Designing a nanobody against bacterial glycine–tRNA ligase

Target, bacterial glycine–tRNA ligase: MTVAVLPLVKKDGIAEVAKELELSLREEFTTFFDLSGAIGRRYRRMDEIGTPYCITVDYQSLDDRTVTLRYRDSMEQVRIGMDEIVSAIKEANKNYKRVEK

Starting nanobody, numbered sequentially along the chain: EVQLVESGGGLVRAGGSLRLSCAASLRGYSISTSTFGWFRQDPGKEREFVAAIYWGDGRASYPDSVKGRFTISKDNARNAVYLQMNNLKPEDTAVYYCAVMAWPIGPDGPELYWGQGTQVTVSS

In silico complex, binder last:
């Protein structure tokens, strides 16, 4: 399963934290890292290529190590800890059976 | 349409307190999944992160420079975010901006919006 990791902005250490997170997630998942353009356009690109999970790293992430996880199929977003990402995606994958068409 | 309107800025003596407000209108966006923040900026410098709050559960975050002195909060009924600033110092003098990372209703990703700012001046 593919996970996109998207820093909110290029500055203030956010891109660096996002890259470190993306590299750690490569141990479990195929990952994309995208810094090009406004955050909403990046989500649109990820949706166009079928990326089921997008993670946004923002200013709150720097303090409390939480991120936003967006599920493409439901369009729901939750804020979770970085240490909860792998288990959340694995749980979602257990219930992920359709949308291949 | 997202609109953020800051208020509550002004002049205060060092050691004093001030409360900033940010009234939010998020037409076509979900407030429950939005993250709001306060940033501040001196002329000629980049904006500095001051506080963030996740609307869904009220989790707040701060850099060390304001931790213990500043508190971000929200009011669900008014769709408003506040910054309580205590024990103010001259170095807290800046234009303060409200910001939101908001999710549009529908398939599009989030967008970052900014208010126009409110001046805070702390005199010695």
């Amino acid at each position: 399963m593919t996970v996109a990791v998207l820093p909110l902005v290029k500055k203030d250490g956010i891109a660096e934290v996002a890259k470190e997170l993306e590299l750690s997630l490569r141990e479990e998942f195929t990952t994309f890292f995208d810094l090009s353009g406004a955050i909403g356009r990046r989500y649109r690109r990820m949706d166009e290529i079928g990326t089921p999970y997008c993670i946004t790293v923002d200013y709150q992430s720097l303090d409390d190590r939480t991120v936003t996880l967006r599920y493409r199929d439901s369009m729901e977003q939750v804020r979770i800890g970085m240490d909860e990402i792998v288990s959340a995606i694995k749980e979602a994958n257990k219930n992920y059976k359709r949308v291949e068409k | 349409e997202v609109q953020l309107v800051e208020s509550g800025g002004g002049l205060v003596r060092a050691g004093g307190s001030l409360r900033l407000s940010c009234a939010a209108s998020l037409r076509g966006y979900s407030i429950s999944t939005s993250t709001f923040g306060w940033f501040r900026q001196d002329p000629g410098k980049e904006r500095e992160f001051v506080a963030a709050i996740y609307w869904g559960d009220g989790r707040a975050s701060y850099p060390d420079s304001v931790k213990g002195r500043f508190t971000i909060s929200k009011d669900n009924a008014r769709n408003a975010v506040y910054l309580q600033m205590n024990n103010l110092k001259p170095e807290d003098t800046a234009v303060y901006y409200c910001a939101v990372m908001a999710w549009p209703i529908g398939p599009d990703g989030p967008e970052l919006y900014w208010g126009q700012g409110t001046q805070v001046t702390v005199s010695s």

Every structure and binding outcome here comes from computation, not experiment.

The first design carries P107L in CDR3 and is predicted to bind about as strongly as the starting nanobody. Proline and leucine both only graze target Asp47, Arg70 and Met75, so the exchange seems to cost and offer little. Pro107 stays.

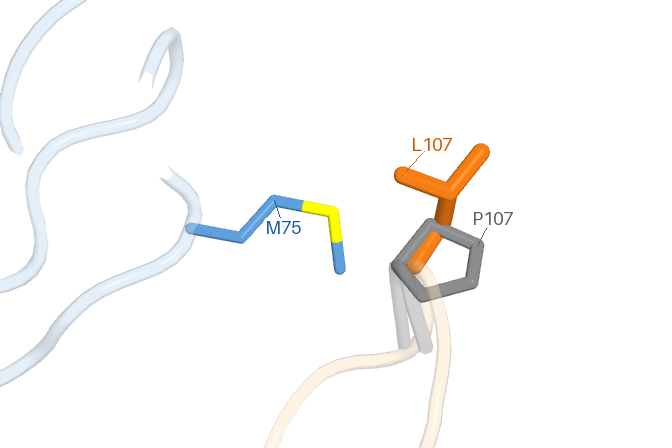
P107L beside target Met75, with the old side chain gray, the new one orange and target residues blue. Each close-up shows one of several predicted models, with close polar atoms joined by dashes; the text follows the consensus of the predictions, so the two can differ.

The S61W, W103T variant shows much poorer predicted binding. In CDR2, Ser61 hydrogen-bonds to target Gln60 and Asp64, while in CDR3, Trp103 lies against target Tyr43, Thr68, Arg70 and Gln77. The variant has no reliable modelled position on the target. Crowding at 61 or lost ring contact at 103 could be responsible, and both mutations are dropped.

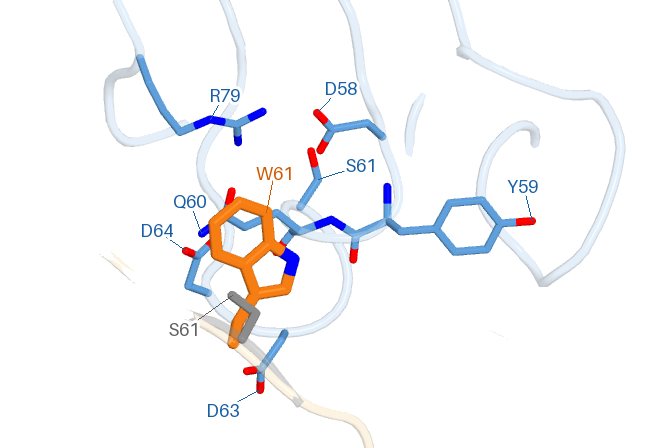
S61W laid onto the earlier design's pose, near target Tyr59, Gln60, Asp63 and Asp64.

R59H, in CDR2, is judged to improve predicted binding. Arg59 makes a backbone hydrogen bond to target Gln60, whereas histidine rests against Gln60 and Asp64 and hydrogen-bonds to Asp63. Its compact polar ring seems to suit this acidic patch, even though binder Lys67 loses its salt bridge to target Asp63. This design becomes the running best.

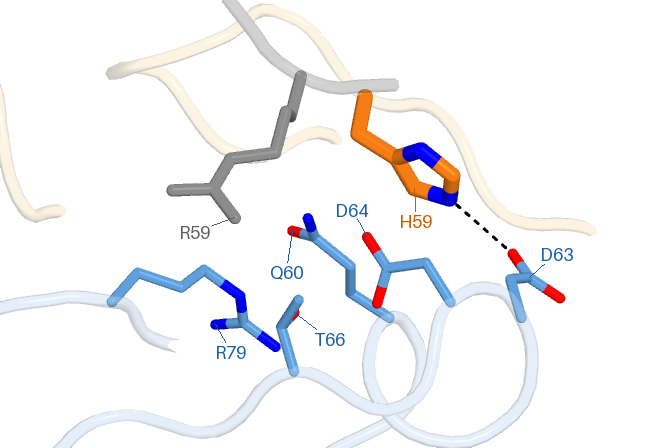
R59H with target Gln60, Asp63 and Asp64.

Combining H59R with S61F gives a design predicted to bind far less strongly than the running best. It gives up the histidine and replaces Ser61, which now touches target Tyr59 and hydrogen-bonds to Asp63. No dependable complex emerges. Since the starting nanobody accommodates Arg59, suspicion falls on the bulky phenylalanine. Neither mutation is kept.

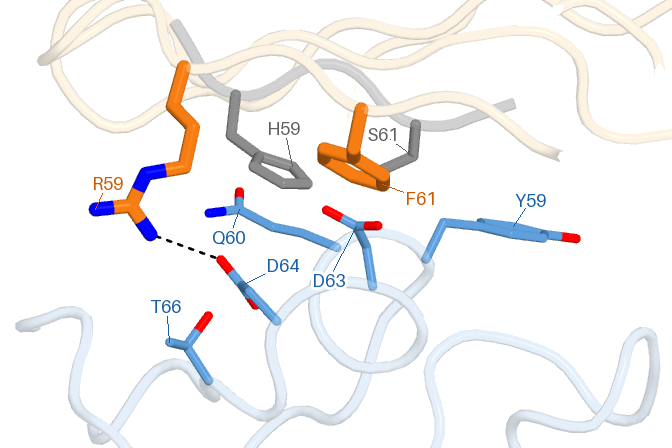
S61F and H59R near target Tyr59, Gln60, Asp63 and Asp64.

The L112R variant shows a large drop in predicted binding. Leu112 in CDR3 only brushes target Ile39, yet with arginine the nanobody cannot be placed with confidence. A charge may be unwelcome beside this nonpolar residue, although so faint a contact hardly explains the loss. Leucine remains.

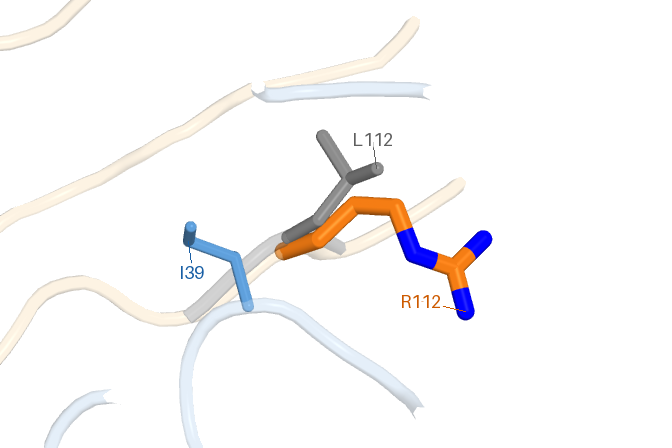
L112R laid onto the earlier design's pose, beside target Ile39.

With W103H and G106L together, predicted binding is judged far worse. Histidine puts a smaller, more polar ring where tryptophan meets target Tyr43, Thr68, Arg70 and Gln77, and leucine adds bulk where glycine skims Met75. The binding arrangement becomes uncertain. Either mutation could be the cause, and both are discarded.

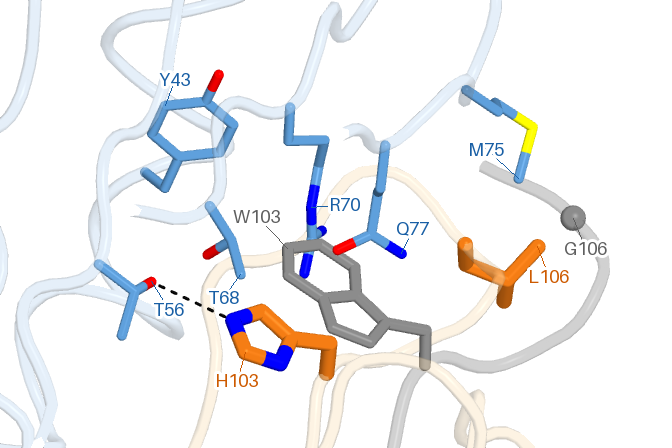
W103H and G106L with target Tyr43, Thr68, Arg70, Met75 and Gln77.

The S61E design is expected to bind much less strongly than the running best, and it yields no trustworthy complex. The hydroxyl of binder Ser61 can donate a hydrogen bond to target Asp63. Glutamate is longer, cannot normally donate, and would probably be repelled by target Asp63 and Asp64. Serine is retained.

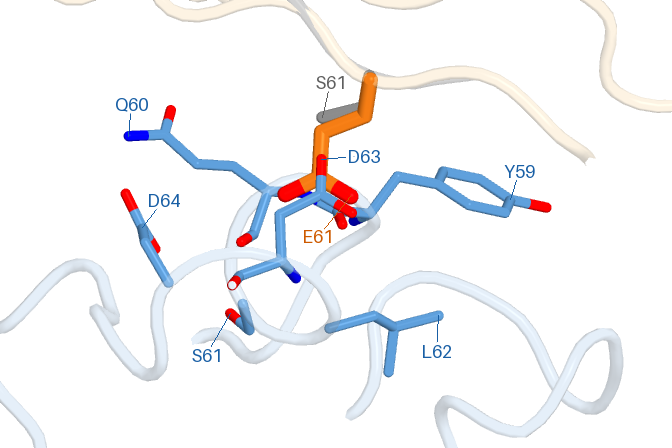
S61E laid onto the earlier design's pose, near target Tyr59, Asp63 and Asp64.

The T33I variant, altered in CDR1, shows far poorer computed binding. Thr33 both touches target Gln77 and hydrogen-bonds to it, whereas the isoleucine design has no well-defined placement. Isoleucine keeps the branched shape but is larger and lacks the hydroxyl, which suggests that this site needs a small polar partner. Threonine stays.

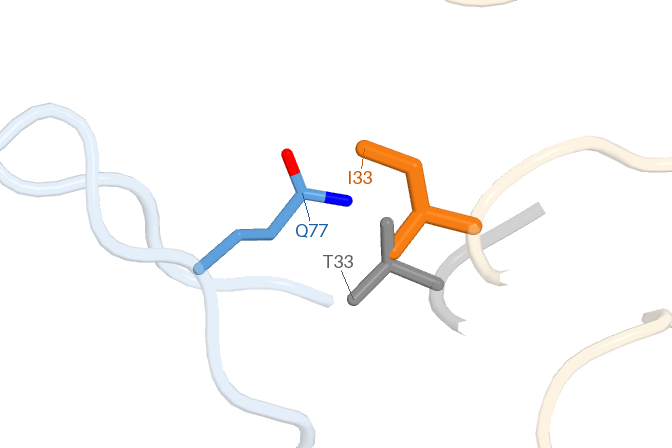
T33I beside target Gln77.

Compared with the running best, W103F is judged better in predicted binding. Phenylalanine meets the same target residues as tryptophan: Tyr43, Thr68, Arg70 and Gln77. The contacts alone therefore do not explain the gain, though a smaller ring that is still nonpolar may fit more comfortably. The running best now carries His59 and Phe103.

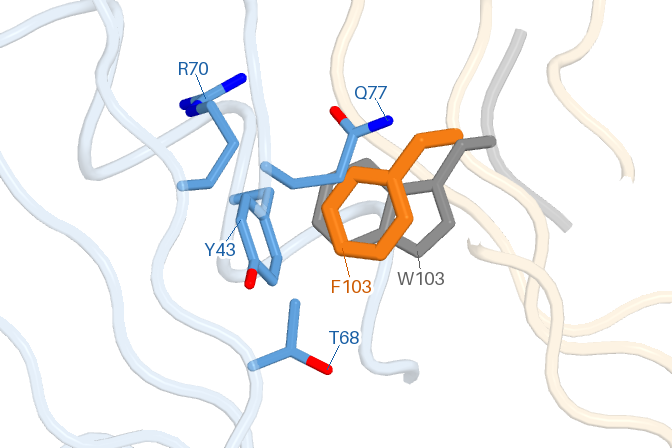
W103F among target Tyr43, Thr68, Arg70 and Gln77.

The H59S design is predicted to bind far less strongly. His59 leans on target Gln60 and hydrogen-bonds to Asp63, while serine forms its hydrogen bonds with Gln60 instead. Binder Thr35 gains a hydrogen bond to target Arg79, but binder Ser61 leaves target Tyr59 and binder Met101 leaves target Ile39. The new bonds apparently cannot replace the ring and its reach to Asp63, so histidine is kept.

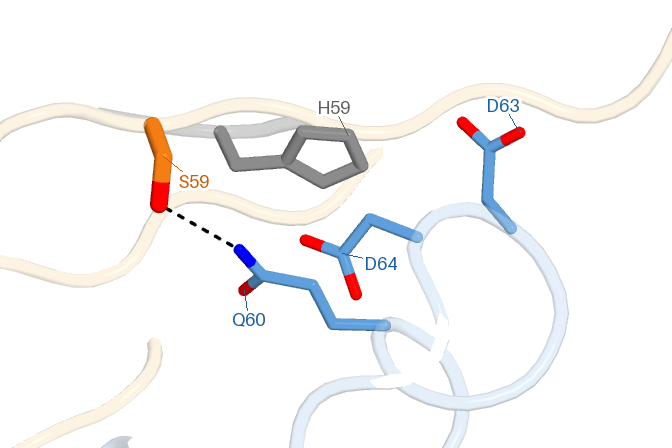
H59S with target Gln60, Asp63 and Asp64.

The G106M variant shows much weaker predicted binding. Methionine, like glycine, makes only glancing contact with target Met75, so the interface offers no clear reason. The CDR3 loop may need a backbone shape that glycine adopts easily, which would also fit the earlier design containing G106L. Gly106 stays.

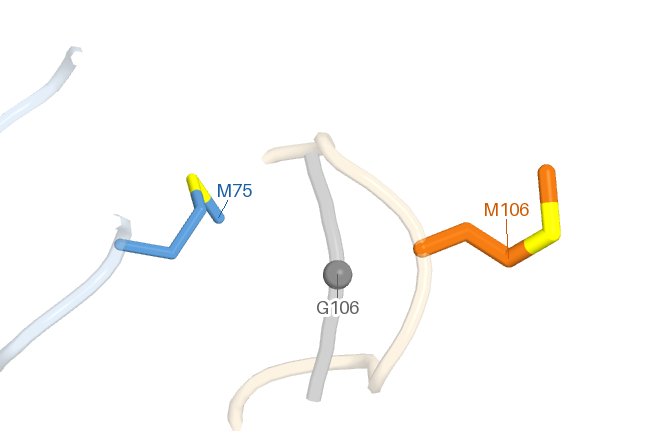
G106M beside target Met75.

S61E is next tested with Phe103 in place, and its predicted binding is judged far worse than that of the running best. Serine's contact with target Tyr59 and hydrogen bond to Asp63 again give way to an unresolved complex. The improvement in CDR3 evidently does not offset glutamate beside an acidic patch, and the mutation is dropped.

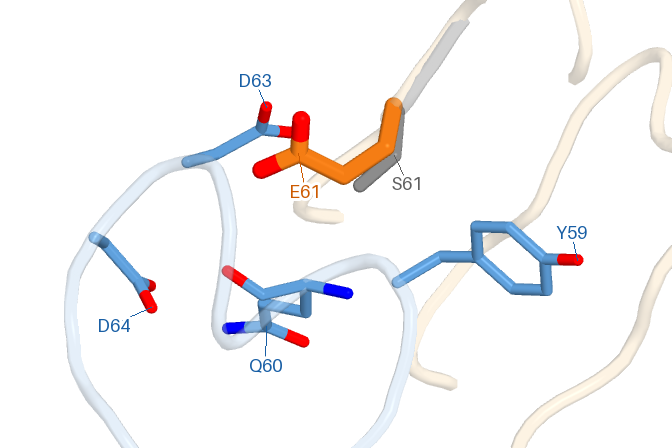
S61E laid onto the earlier design's pose, with target Tyr59, Gln60, Asp63 and Asp64.

The S61L design is also expected to bind far less strongly, with no credible position on the target. Leucine is uncharged, so repulsion cannot account for every loss at 61. Like glutamate, it is larger than serine and has no hydroxyl to offer target Asp63, which points to size, hydrogen bonding or both. Serine remains.

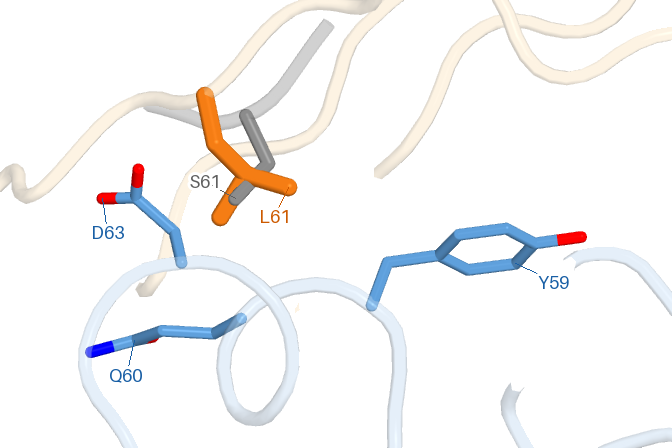
S61L near target Tyr59, Gln60 and Asp63.

The S61T, G109D variant shows better predicted binding. Threonine keeps serine's contact with target Tyr59 and its hydrogen bond to Asp63, and also presses against Asp63. In CDR3, Gly109 scarcely reaches target Tyr43, Asp47 and Arg70, but aspartate meets Arg44 and forms a salt bridge with it, despite the like charge of Asp47 nearby.

The surrounding loop adjusts too. Binder Met101 takes up contact with target Tyr43 as Phe103 loses it, and binder Pro104 and Pro110 settle against target Arg70. This design alone cannot divide the credit between its mutations, and both enter the running best.

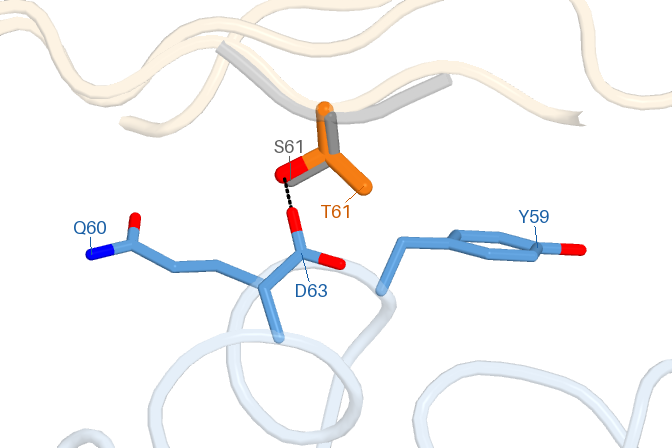
S61T with target Tyr59, Gln60 and Asp63.

For T61S together with P110A, predicted binding is judged far worse. The first mutation removes a methyl group beside target Tyr59 and Asp63, and the second removes a ring lying against target Tyr43 and Arg70. The complex can no longer be modelled reliably. Serine has served at 61 before, so the proline is the likelier cause. Neither mutation is adopted.

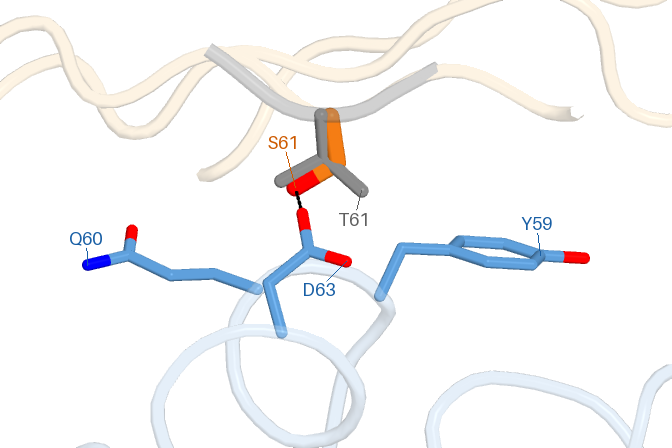
T61S near target Tyr59, Gln60 and Asp63.

P110A alone is predicted to bind far less strongly than the running best, and again the placement is uncertain. Losing the proline is thus enough to account for the previous result. Its ring probably both covers target Tyr43 and Arg70 and stiffens CDR3, neither of which alanine does as well. Pro110 is kept.

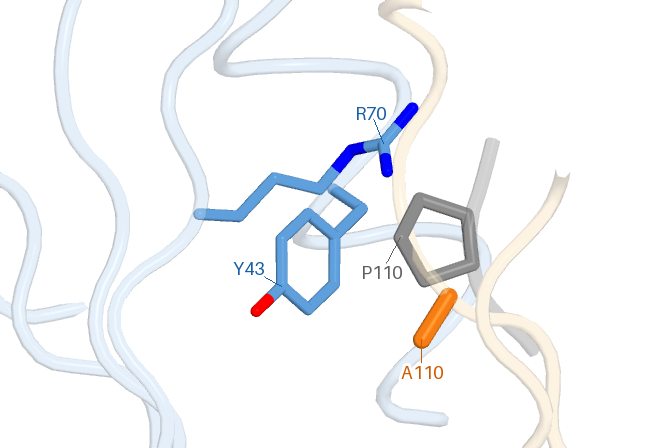
P110A laid onto the earlier design's pose, beside target Tyr43 and Arg70.

The Y54N, M101Q variant shows much poorer computed binding and no convincing complex. Tyr54 in CDR2 rests on target Arg79, and Met101 in CDR3 sits against target Leu8, Ile39 and Tyr43. The mutations put polar amides in place of an aromatic ring and a hydrophobic chain. Either loss could matter, and both mutations are discarded.

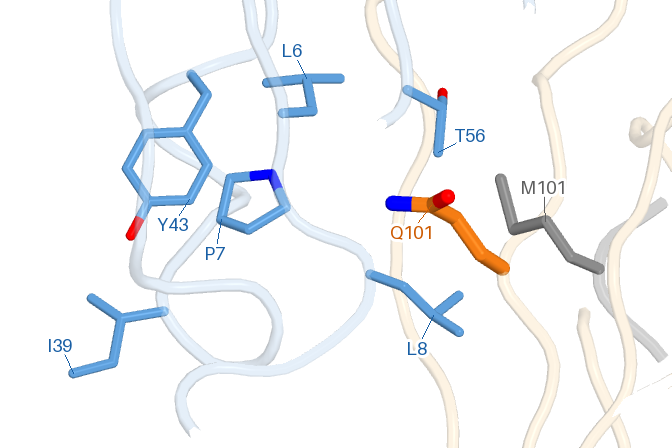
M101Q near target Leu8, Ile39 and Tyr43.

T61S alone is judged about equivalent to the running best in predicted binding. Serine loses threonine's close packing against target Asp63 but keeps the hydrogen bond and the contact with Tyr59. The methyl group thus appears dispensable, and the earlier joint gain most likely comes from G109D. Thr61 stays.

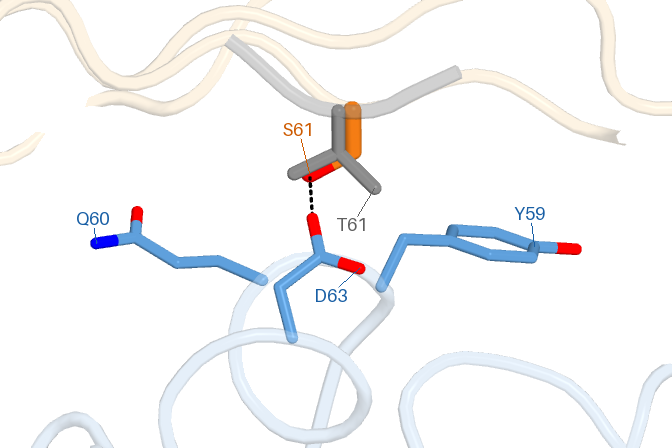
T61S with target Tyr59, Gln60 and Asp63.

The best design overall carries R59H, S61T, W103F and G109D, and is predicted to bind far better than the starting nanobody, with a confidently modelled interface.

Its sequence is: EVQLVESGGGLVRAGGSLRLSCAASLRGYSISTSTFGWFRQDPGKEREFVAAIYWGDGHATYPDSVKGRFTISKDNARNAVYLQMNNLKPEDTAVYYCAVMAFPIGPDDPELYWGQGTQVTVSS

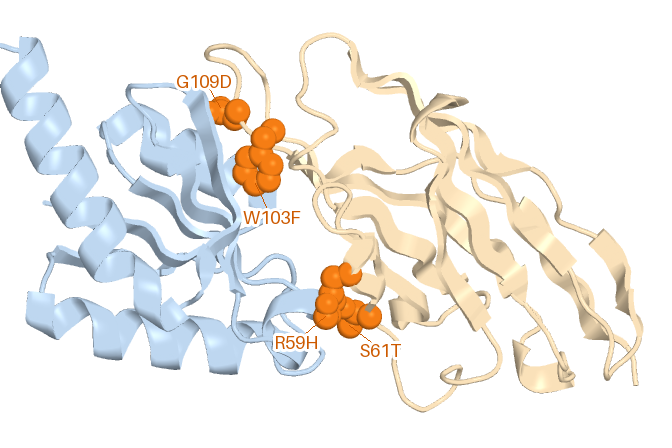
The whole final complex, with the target pale blue, the binder pale orange and side chains that differ from the start as orange spheres.

Against the target's helical patch of Tyr59, Gln60, Asp63 and Asp64, the predictions favor histidine at binder position 59 and a small hydroxyl side chain, serine or threonine, at 61. Both positions hydrogen-bond to Asp63, while framework Phe39 and Phe49 lie against target Tyr59. The predictions also favor binder Thr33 as a polar partner for target Gln77.

In CDR3, they favor phenylalanine at 103 against target Thr68, Arg70 and Gln77, proline at 110 against Tyr43 and Arg70, and aspartate at 109 to pair with Arg44. Binder Met101, on the target's hydrophobic Leu8 and Ile39, and binder Tyr54, on target Arg79, are worth keeping, though they are only tested together. Position 107 accepts proline or leucine.

The predictions disfavor large or acidic side chains at binder position 61, serine at 59, isoleucine at 33 and alanine at 110. They also discourage bulk at Gly106 and arginine at Leu112, even though both residues seem peripheral when mutated.